A nanobody against a stress-response A/B barrel protein

How can a binder hold a surface where small residues, exposed hydrocarbon and charged groups lie side by side? Covering the hydrocarbon is favorable, but polar groups buried along with it need new partners. That was the problem at this site on a stress-response A/B barrel domain-containing protein from Flavobacteriaceae. The structures and binding effects described here, however plausible, were computed and never measured.

The target sequence was: MQRRNFITGTAAAALASGILSKTVIDEIAPAKQFYNHYLLFWLKKDLTAQEVANFPQFFEELGKLPYLKSIHYGGPANSSPRKVLDNSFSYNVVMTFDSLEDLETYGKLPKHLEIVKKYSVYWDKMQVHDSVLK

The starting nanobody was: QVKLEESGGGLVQAGRSLRLSCAASEHLLNNLFTGWFRQAPGKERESVAVIISYNGSTSYADSVKGRFTISRDNAKKTLYLQMNSLKPEDTAVYYCAALDARVGAGTSWGQGTQVTVSS

Folding the sequences together gives this model.
Amino acid sequence: MQRRNFITGTAAAALASGILSKTVIDEIAPAKQFYNHYLLFWLKKDLTAQEVANFPQFFEELGKLPYLKSIHYGGPANSSPRKVLDNSFSYNVVMTFDSLEDLETYGKLPKHLEIVKKYSVYWDKMQVHDSVLK
Amino acid sequence: QVKLEESGGGLVQAGRSLRLSCAASEHLLNNLFTGWFRQAPGKERESVAVIISYNGSTSYADSVKGRFTISRDNAKKTLYLQMNSLKPEDTAVYYCAALDARVGAGTSWGQGTQVTVSS
């Protein structure tokens, strides 16, 4: 009923002696995965020039918050039209996170909720897709 | 960074027209929007007209709707503002602007061109 883990014994000895380098430890680490928080926004059609010009500040403010690994935003690509392309959105946002916990903690930040409320009057519709990438 | 250069400003009588041009150093589709802003003496800069780059949608300030028309020529990398039925309150320095797609890069501005509308 008791089997010793040969890997545990060898790794412990190497760490104690200081022989293992950071490179060797990195090689045995599990493959990293990360989380994508993908957002689509459809702006209201009757926004004034000032409102249109202001709206990207939403993404700039979101980008200052903690737990976020990266943020990029833009509009539909000017790729060749196809029936499977849905270019109806106004803006998309790609946010990445190192963990699901970071993604969920980010979404619950009081500042995040405040920013979303401040800018929610600008759009008719939004969509969110959360995914795992590796 | 895109470089922007306005031209076409000047002194004009009320009720007349003027066309502003903005030459860009890069393709206008490289930005999220491009547009015209203006600043009158003692006032904050305000948005006049914008084009969203990917679909060409336009939006205007309420004070200029029906009088001003924004347009672009992507092949010439040029943004235009046709200003009709000019009023003394349209007197301002007019700036061409382009918003970079990168977070934190901000808005690029031209040097401005003076428009003065006499009564």

Numbering runs sequentially along each chain, without an antibody scheme. At the outset, the binder's CDR1 lay against the target's A53 and strand residues Y73, G74 and Y91. CDR2 and the nearby framework met the helix around A49 and V52, while CDR3 reached P56, E60, I71 and Y73. Each trial was compared with the baseline, the best design up to then.

The first trial, Y54G+N55S+S59G+V103F, was computed to be positive for binding and became the baseline. In CDR3, F103 kept valine's contacts with the target's E60, I71 and Y73 and added G63, where the absence of a side chain can leave room for a ring. In CDR2, G54 gave up tyrosine's packing on target P76 and S90, S55 began to graze that region, and G59 lost serine's hydrogen bond to the target's L47 backbone. Elsewhere the binder gained contacts with N78 and L43, while its S47 lost hydrogen bonds and its F37 left A53. No single replacement could take the credit.

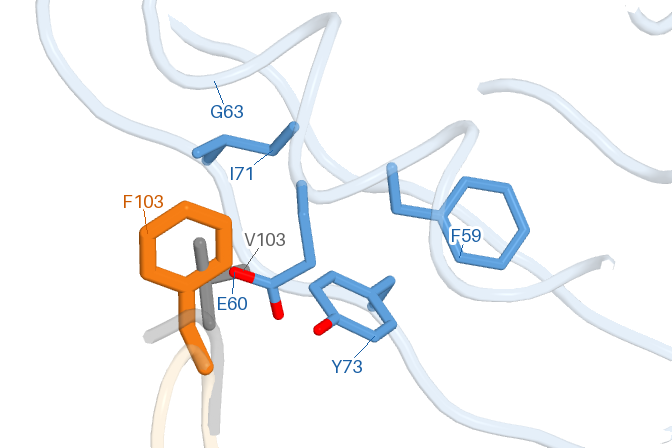
V103F beside target F59, E60, G63, I71 and Y73, with the old side chain gray, the new one orange and the target's residues blue. These views use one predicted model apiece and draw its polar contacts as dashes; the description keeps to bonds found in a majority of the models.

Next the binder was changed by S57Y in CDR2, and what followed was a large predicted impairment. Serine had hydrogen-bonded to the target's loop residue K45, whereas the tyrosine variant could not be placed reliably. The large ring may have been hard to accommodate there.

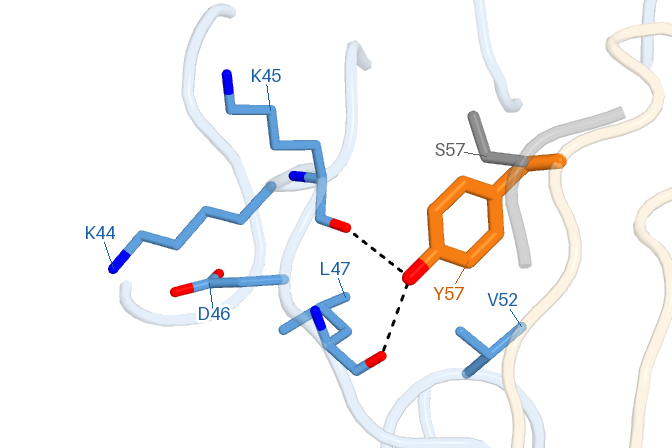
S57Y with target K44, K45, D46, L47 and V52.

I52L, also in CDR2, seemed to diminish predicted affinity. Isoleucine had nestled against target L43, V52, S90 and Y91, a largely hydrophobic patch. Leucine is just as greasy but branches farther from the backbone, and in this setting it gave no dependable complex to explain the loss.

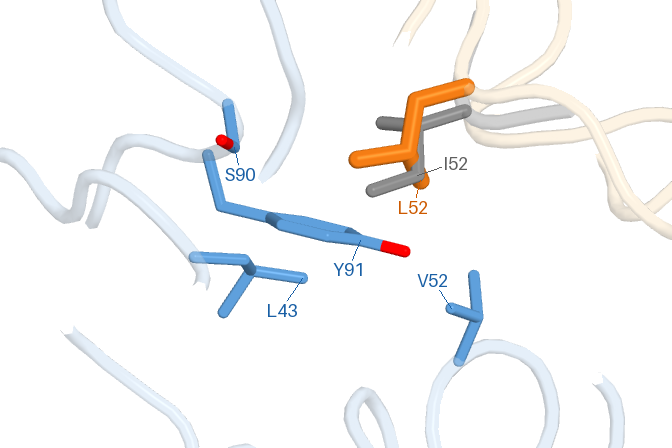
I52L with target L43, V52, S90 and Y91.

Computed against the baseline, S57H was positive for binding and was kept. Serine's hydrogen bond to target K45 gave way to packing on L43 and K45 and a hydrogen bond to the K44 backbone. A compact ring with polar nitrogens plausibly suited this mix of hydrocarbon and exposed backbone. The gain came even though the binder's H27 lost its bond to N78, I52 left S90 and F103 left G63.

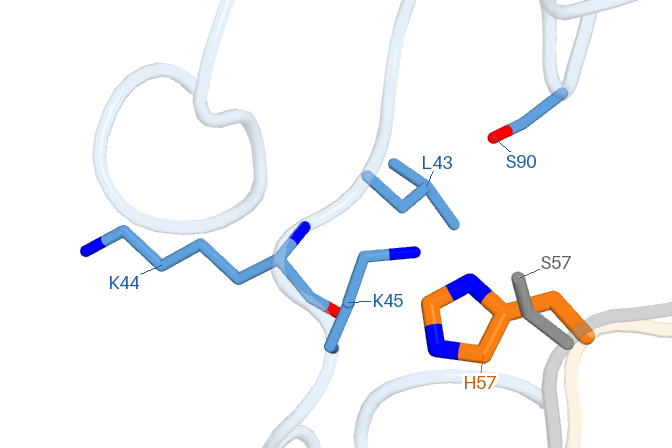
S57H with target L43, K44, K45 and S90.

The binder was then changed by G59D, with severe impairment predicted. Glycine had lightly brushed target L47, T48, A49 and V52, and the variant had no trustworthy binding geometry. A carboxylate probably found too little room or water so close to the start of that helix.

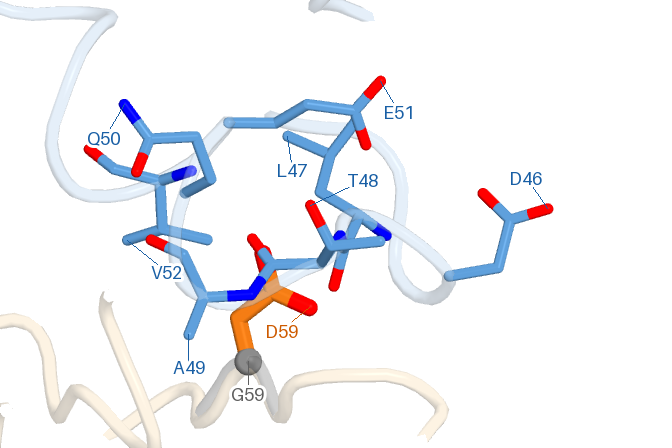
G59D laid onto the earlier design's pose, with target L47, T48, A49 and V52.

S55R appeared to cut predicted affinity sharply. The CDR2 serine had only skimmed target P76, F89 and S90, and with arginine the model settled on no convincing arrangement. Those residues offered no counter-charge, and the extra length may have been awkward too.

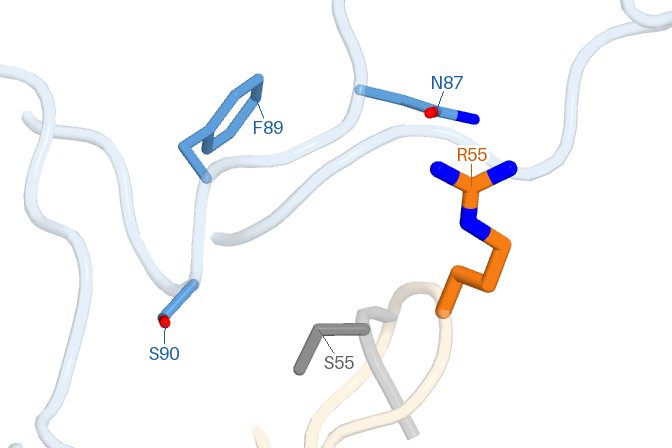
S55R with target N87, F89 and S90.

F33I+G54R was computed to be strongly negative for binding. In CDR1, F33 had covered the target's helical A53 and P56, while G54 had just reached P76. The variant's position was uncertain, so either the lost aromatic surface or the added bulk and charge could have been responsible.

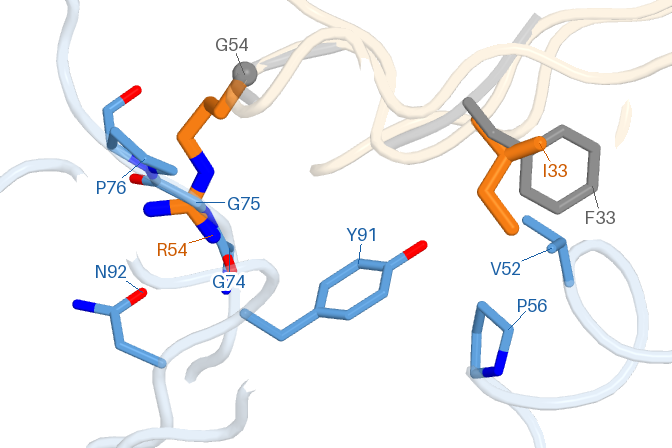
F33I+G54R laid onto the earlier design's pose, with target V52, P56, G74, P76 and Y91.

With I52N, what followed was a large predicted impairment. Isoleucine now rested on target V52 and Y91, and asparagine yielded no reliable complex. An amide likely paid for leaving water while covering those hydrophobic side chains poorly.

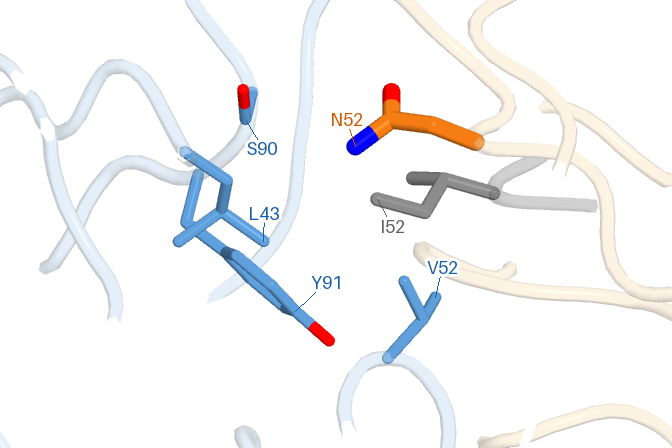
I52N with target L43, V52, S90 and Y91.

V50I in CDR2 seemed to leave predicted affinity about intact, and valine stayed. The extra carbon added target A53 to the existing contacts with A49 and V52. The binder's S47 traded packing on Q50 for a hydrogen bond to its backbone, while F103 slipped from E60 and I71. Gains and losses may have cancelled.

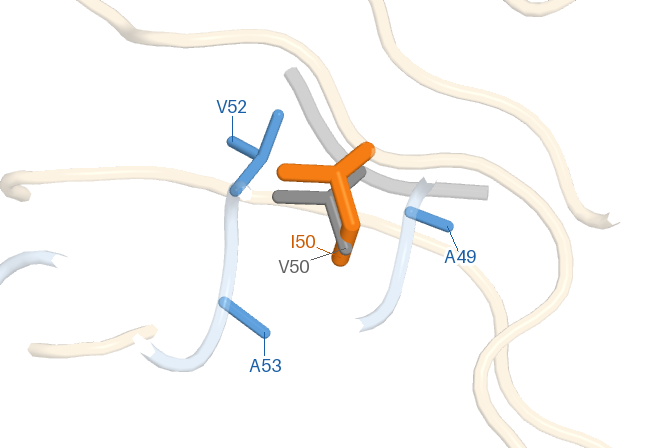
V50I with target A49, V52 and A53.

Computed against the baseline, I52L+T107M was positive for binding, and both replacements were carried forward. Leucine kept target V52 and Y91 and added S90, although the binder's F33 lost P56 and F103 lost E60 and I71. Position 107 in CDR3 made no lasting target contact with either side chain. Leucine alone had fared worse earlier, so the difference might have come from M107, from the histidine now at 57, or from both. The contacts did not settle it.

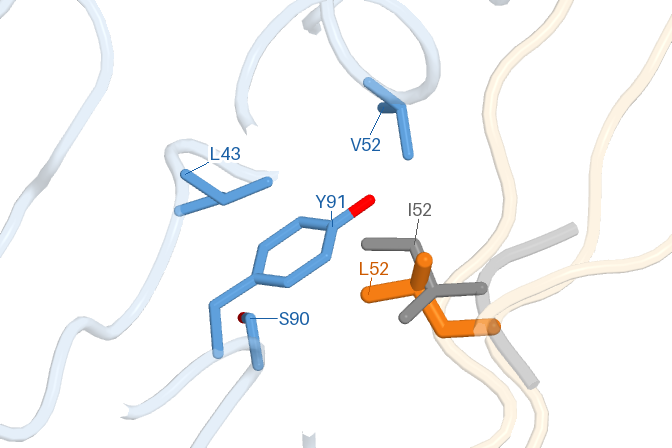
I52L with target L43, V52, S90 and Y91.

The binder was next changed by L32Y+L52P+G54Q+L99T, and the prediction was heavy impairment, with no credible docking. Three leucines had supplied packing: L32 on target Y73 and G74, L52 on V52, S90 and Y91, and L99 on P56. G54 had merely grazed P76. Altering so much nonpolar surface, while proline constrained CDR2, could have cost the fit, but the causes could not be separated.

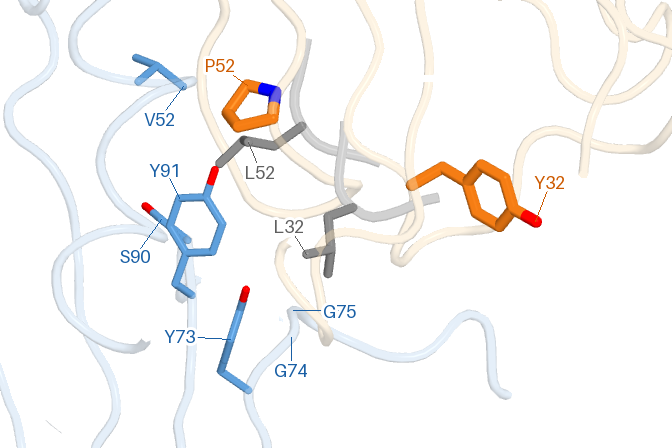
L52P and L32Y laid onto the earlier design's pose, with target V52, Y73, G74, S90 and Y91.

H57Y appeared to diminish predicted affinity. Histidine's steady contact at this stage was target L43. Tyrosine kept it, added K44 and V52, and hydrogen-bonded to the K44 backbone, while the binder's L32 and S55 also gained contacts. Tyrosine could therefore fit here, yet it had now lost to both serine and histidine, for reasons the contacts did not reveal.

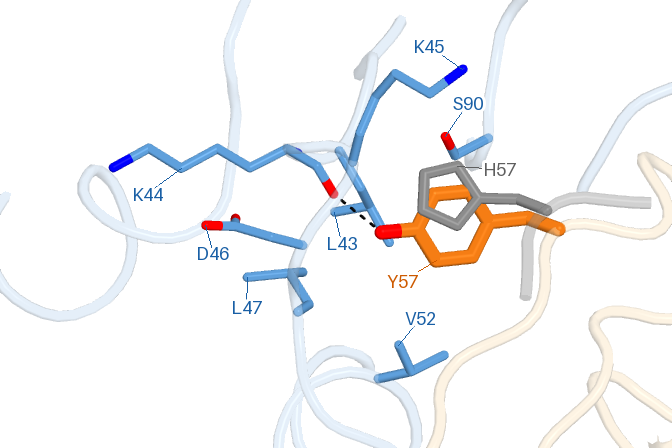
H57Y with target L43, K44, K45, L47 and V52.

L32E+G59R was computed to be strongly negative for binding, and its placement was unresolved. One charge replaced the leucine lying on target Y73 and G74, and another replaced the glycine beside L47, T48, A49 and V52. The arginine result was consistent with the earlier aspartate one, suggesting little room at 59, though E32 might have been enough to cause the loss.

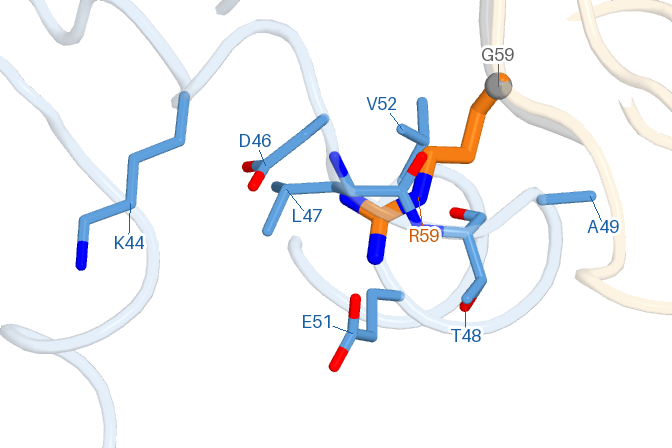
G59R laid onto the earlier design's pose, with target L47, T48, A49 and V52.

The binder was changed by D100G in CDR3, and what followed was a predicted enhancement, making this the baseline. Neither residue held a steady contact with the target. However, the binder's F103 regained E60 and G63, and S55 settled against P76. Removing a charge or freeing the backbone may have let the loop seat its phenylalanine better.

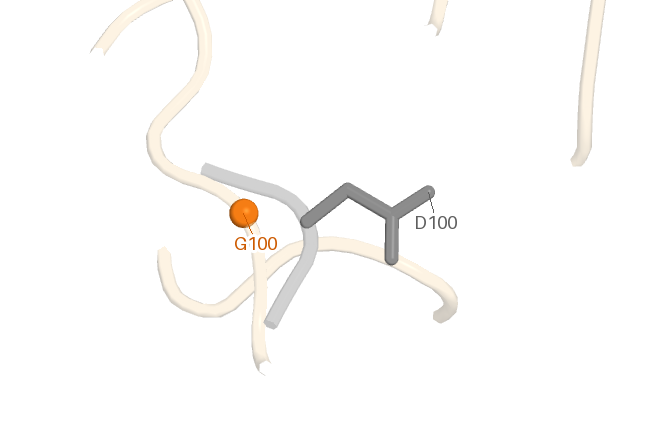
D100G, with no target residue close enough to be drawn.

L29Y+S53R+S55T+G104V seemed to lower predicted affinity greatly. Y29 in CDR1 lost leucine's faint touch on target N78. In CDR2, R53 only skimmed G75, P76 and N78, and T55 exchanged serine's packing on P76 for glancing contacts. In CDR3, V104 lost glycine's backbone hydrogen bond to target E60, and its neighbor F103 left G63. Disturbing that loop was a plausible cause, though no variant isolated it.

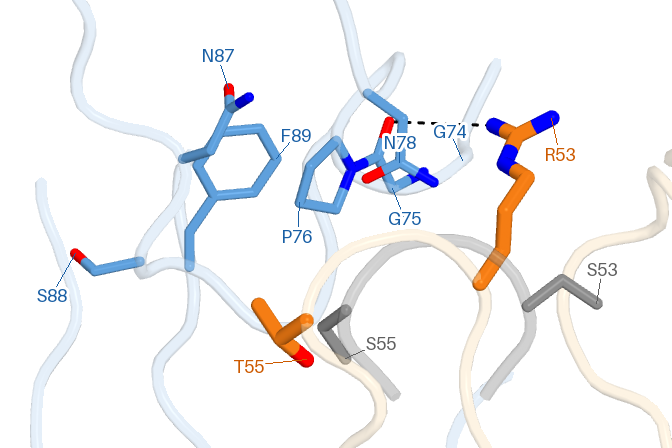
S55T and S53R with target G75, P76, N78, N87, S88 and F89.

The best design overall carried I52L+Y54G+N55S+S57H+S59G+D100G+V103F+T107M. It was predicted to bind far better than the start, with a confidently modelled interface.

Its sequence was: QVKLEESGGGLVQAGRSLRLSCAASEHLLNNLFTGWFRQAPGKERESVAVILSGSGHTGYADSVKGRFTISRDNAKKTLYLQMNSLKPEDTAVYYCAALGARFGAGMSWGQGTQVTVSS

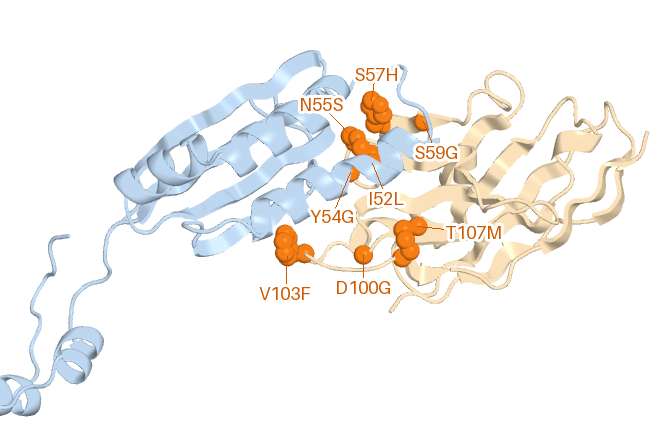
The final complex, with the target pale blue, the binder pale orange and side chains that differ from the start as orange spheres.

So what did this target want? The predictions favored broad hydrophobic cover: binder L32, F33 and L99 around target P56, valine or isoleucine at 50 against A49 and V52, and an aliphatic residue at 52 against V52 and Y91, with leucine's merit depending on context. F103 spanned target E60, G63, I71 and Y73. Hydrogen bonds ran from binder H57 to the K44 backbone, from the Y60 backbone to that of A49, and from the G104 backbone to E60.

The predictions also favored small residues at binder positions 54, 55 and 59, and glycine at 100, although the preference at 54 rested only on combined changes. They argued against aspartate at 59, arginine at 55, asparagine at 52 and tyrosine at 57, and suggested caution about replacing the packing leucines or G104.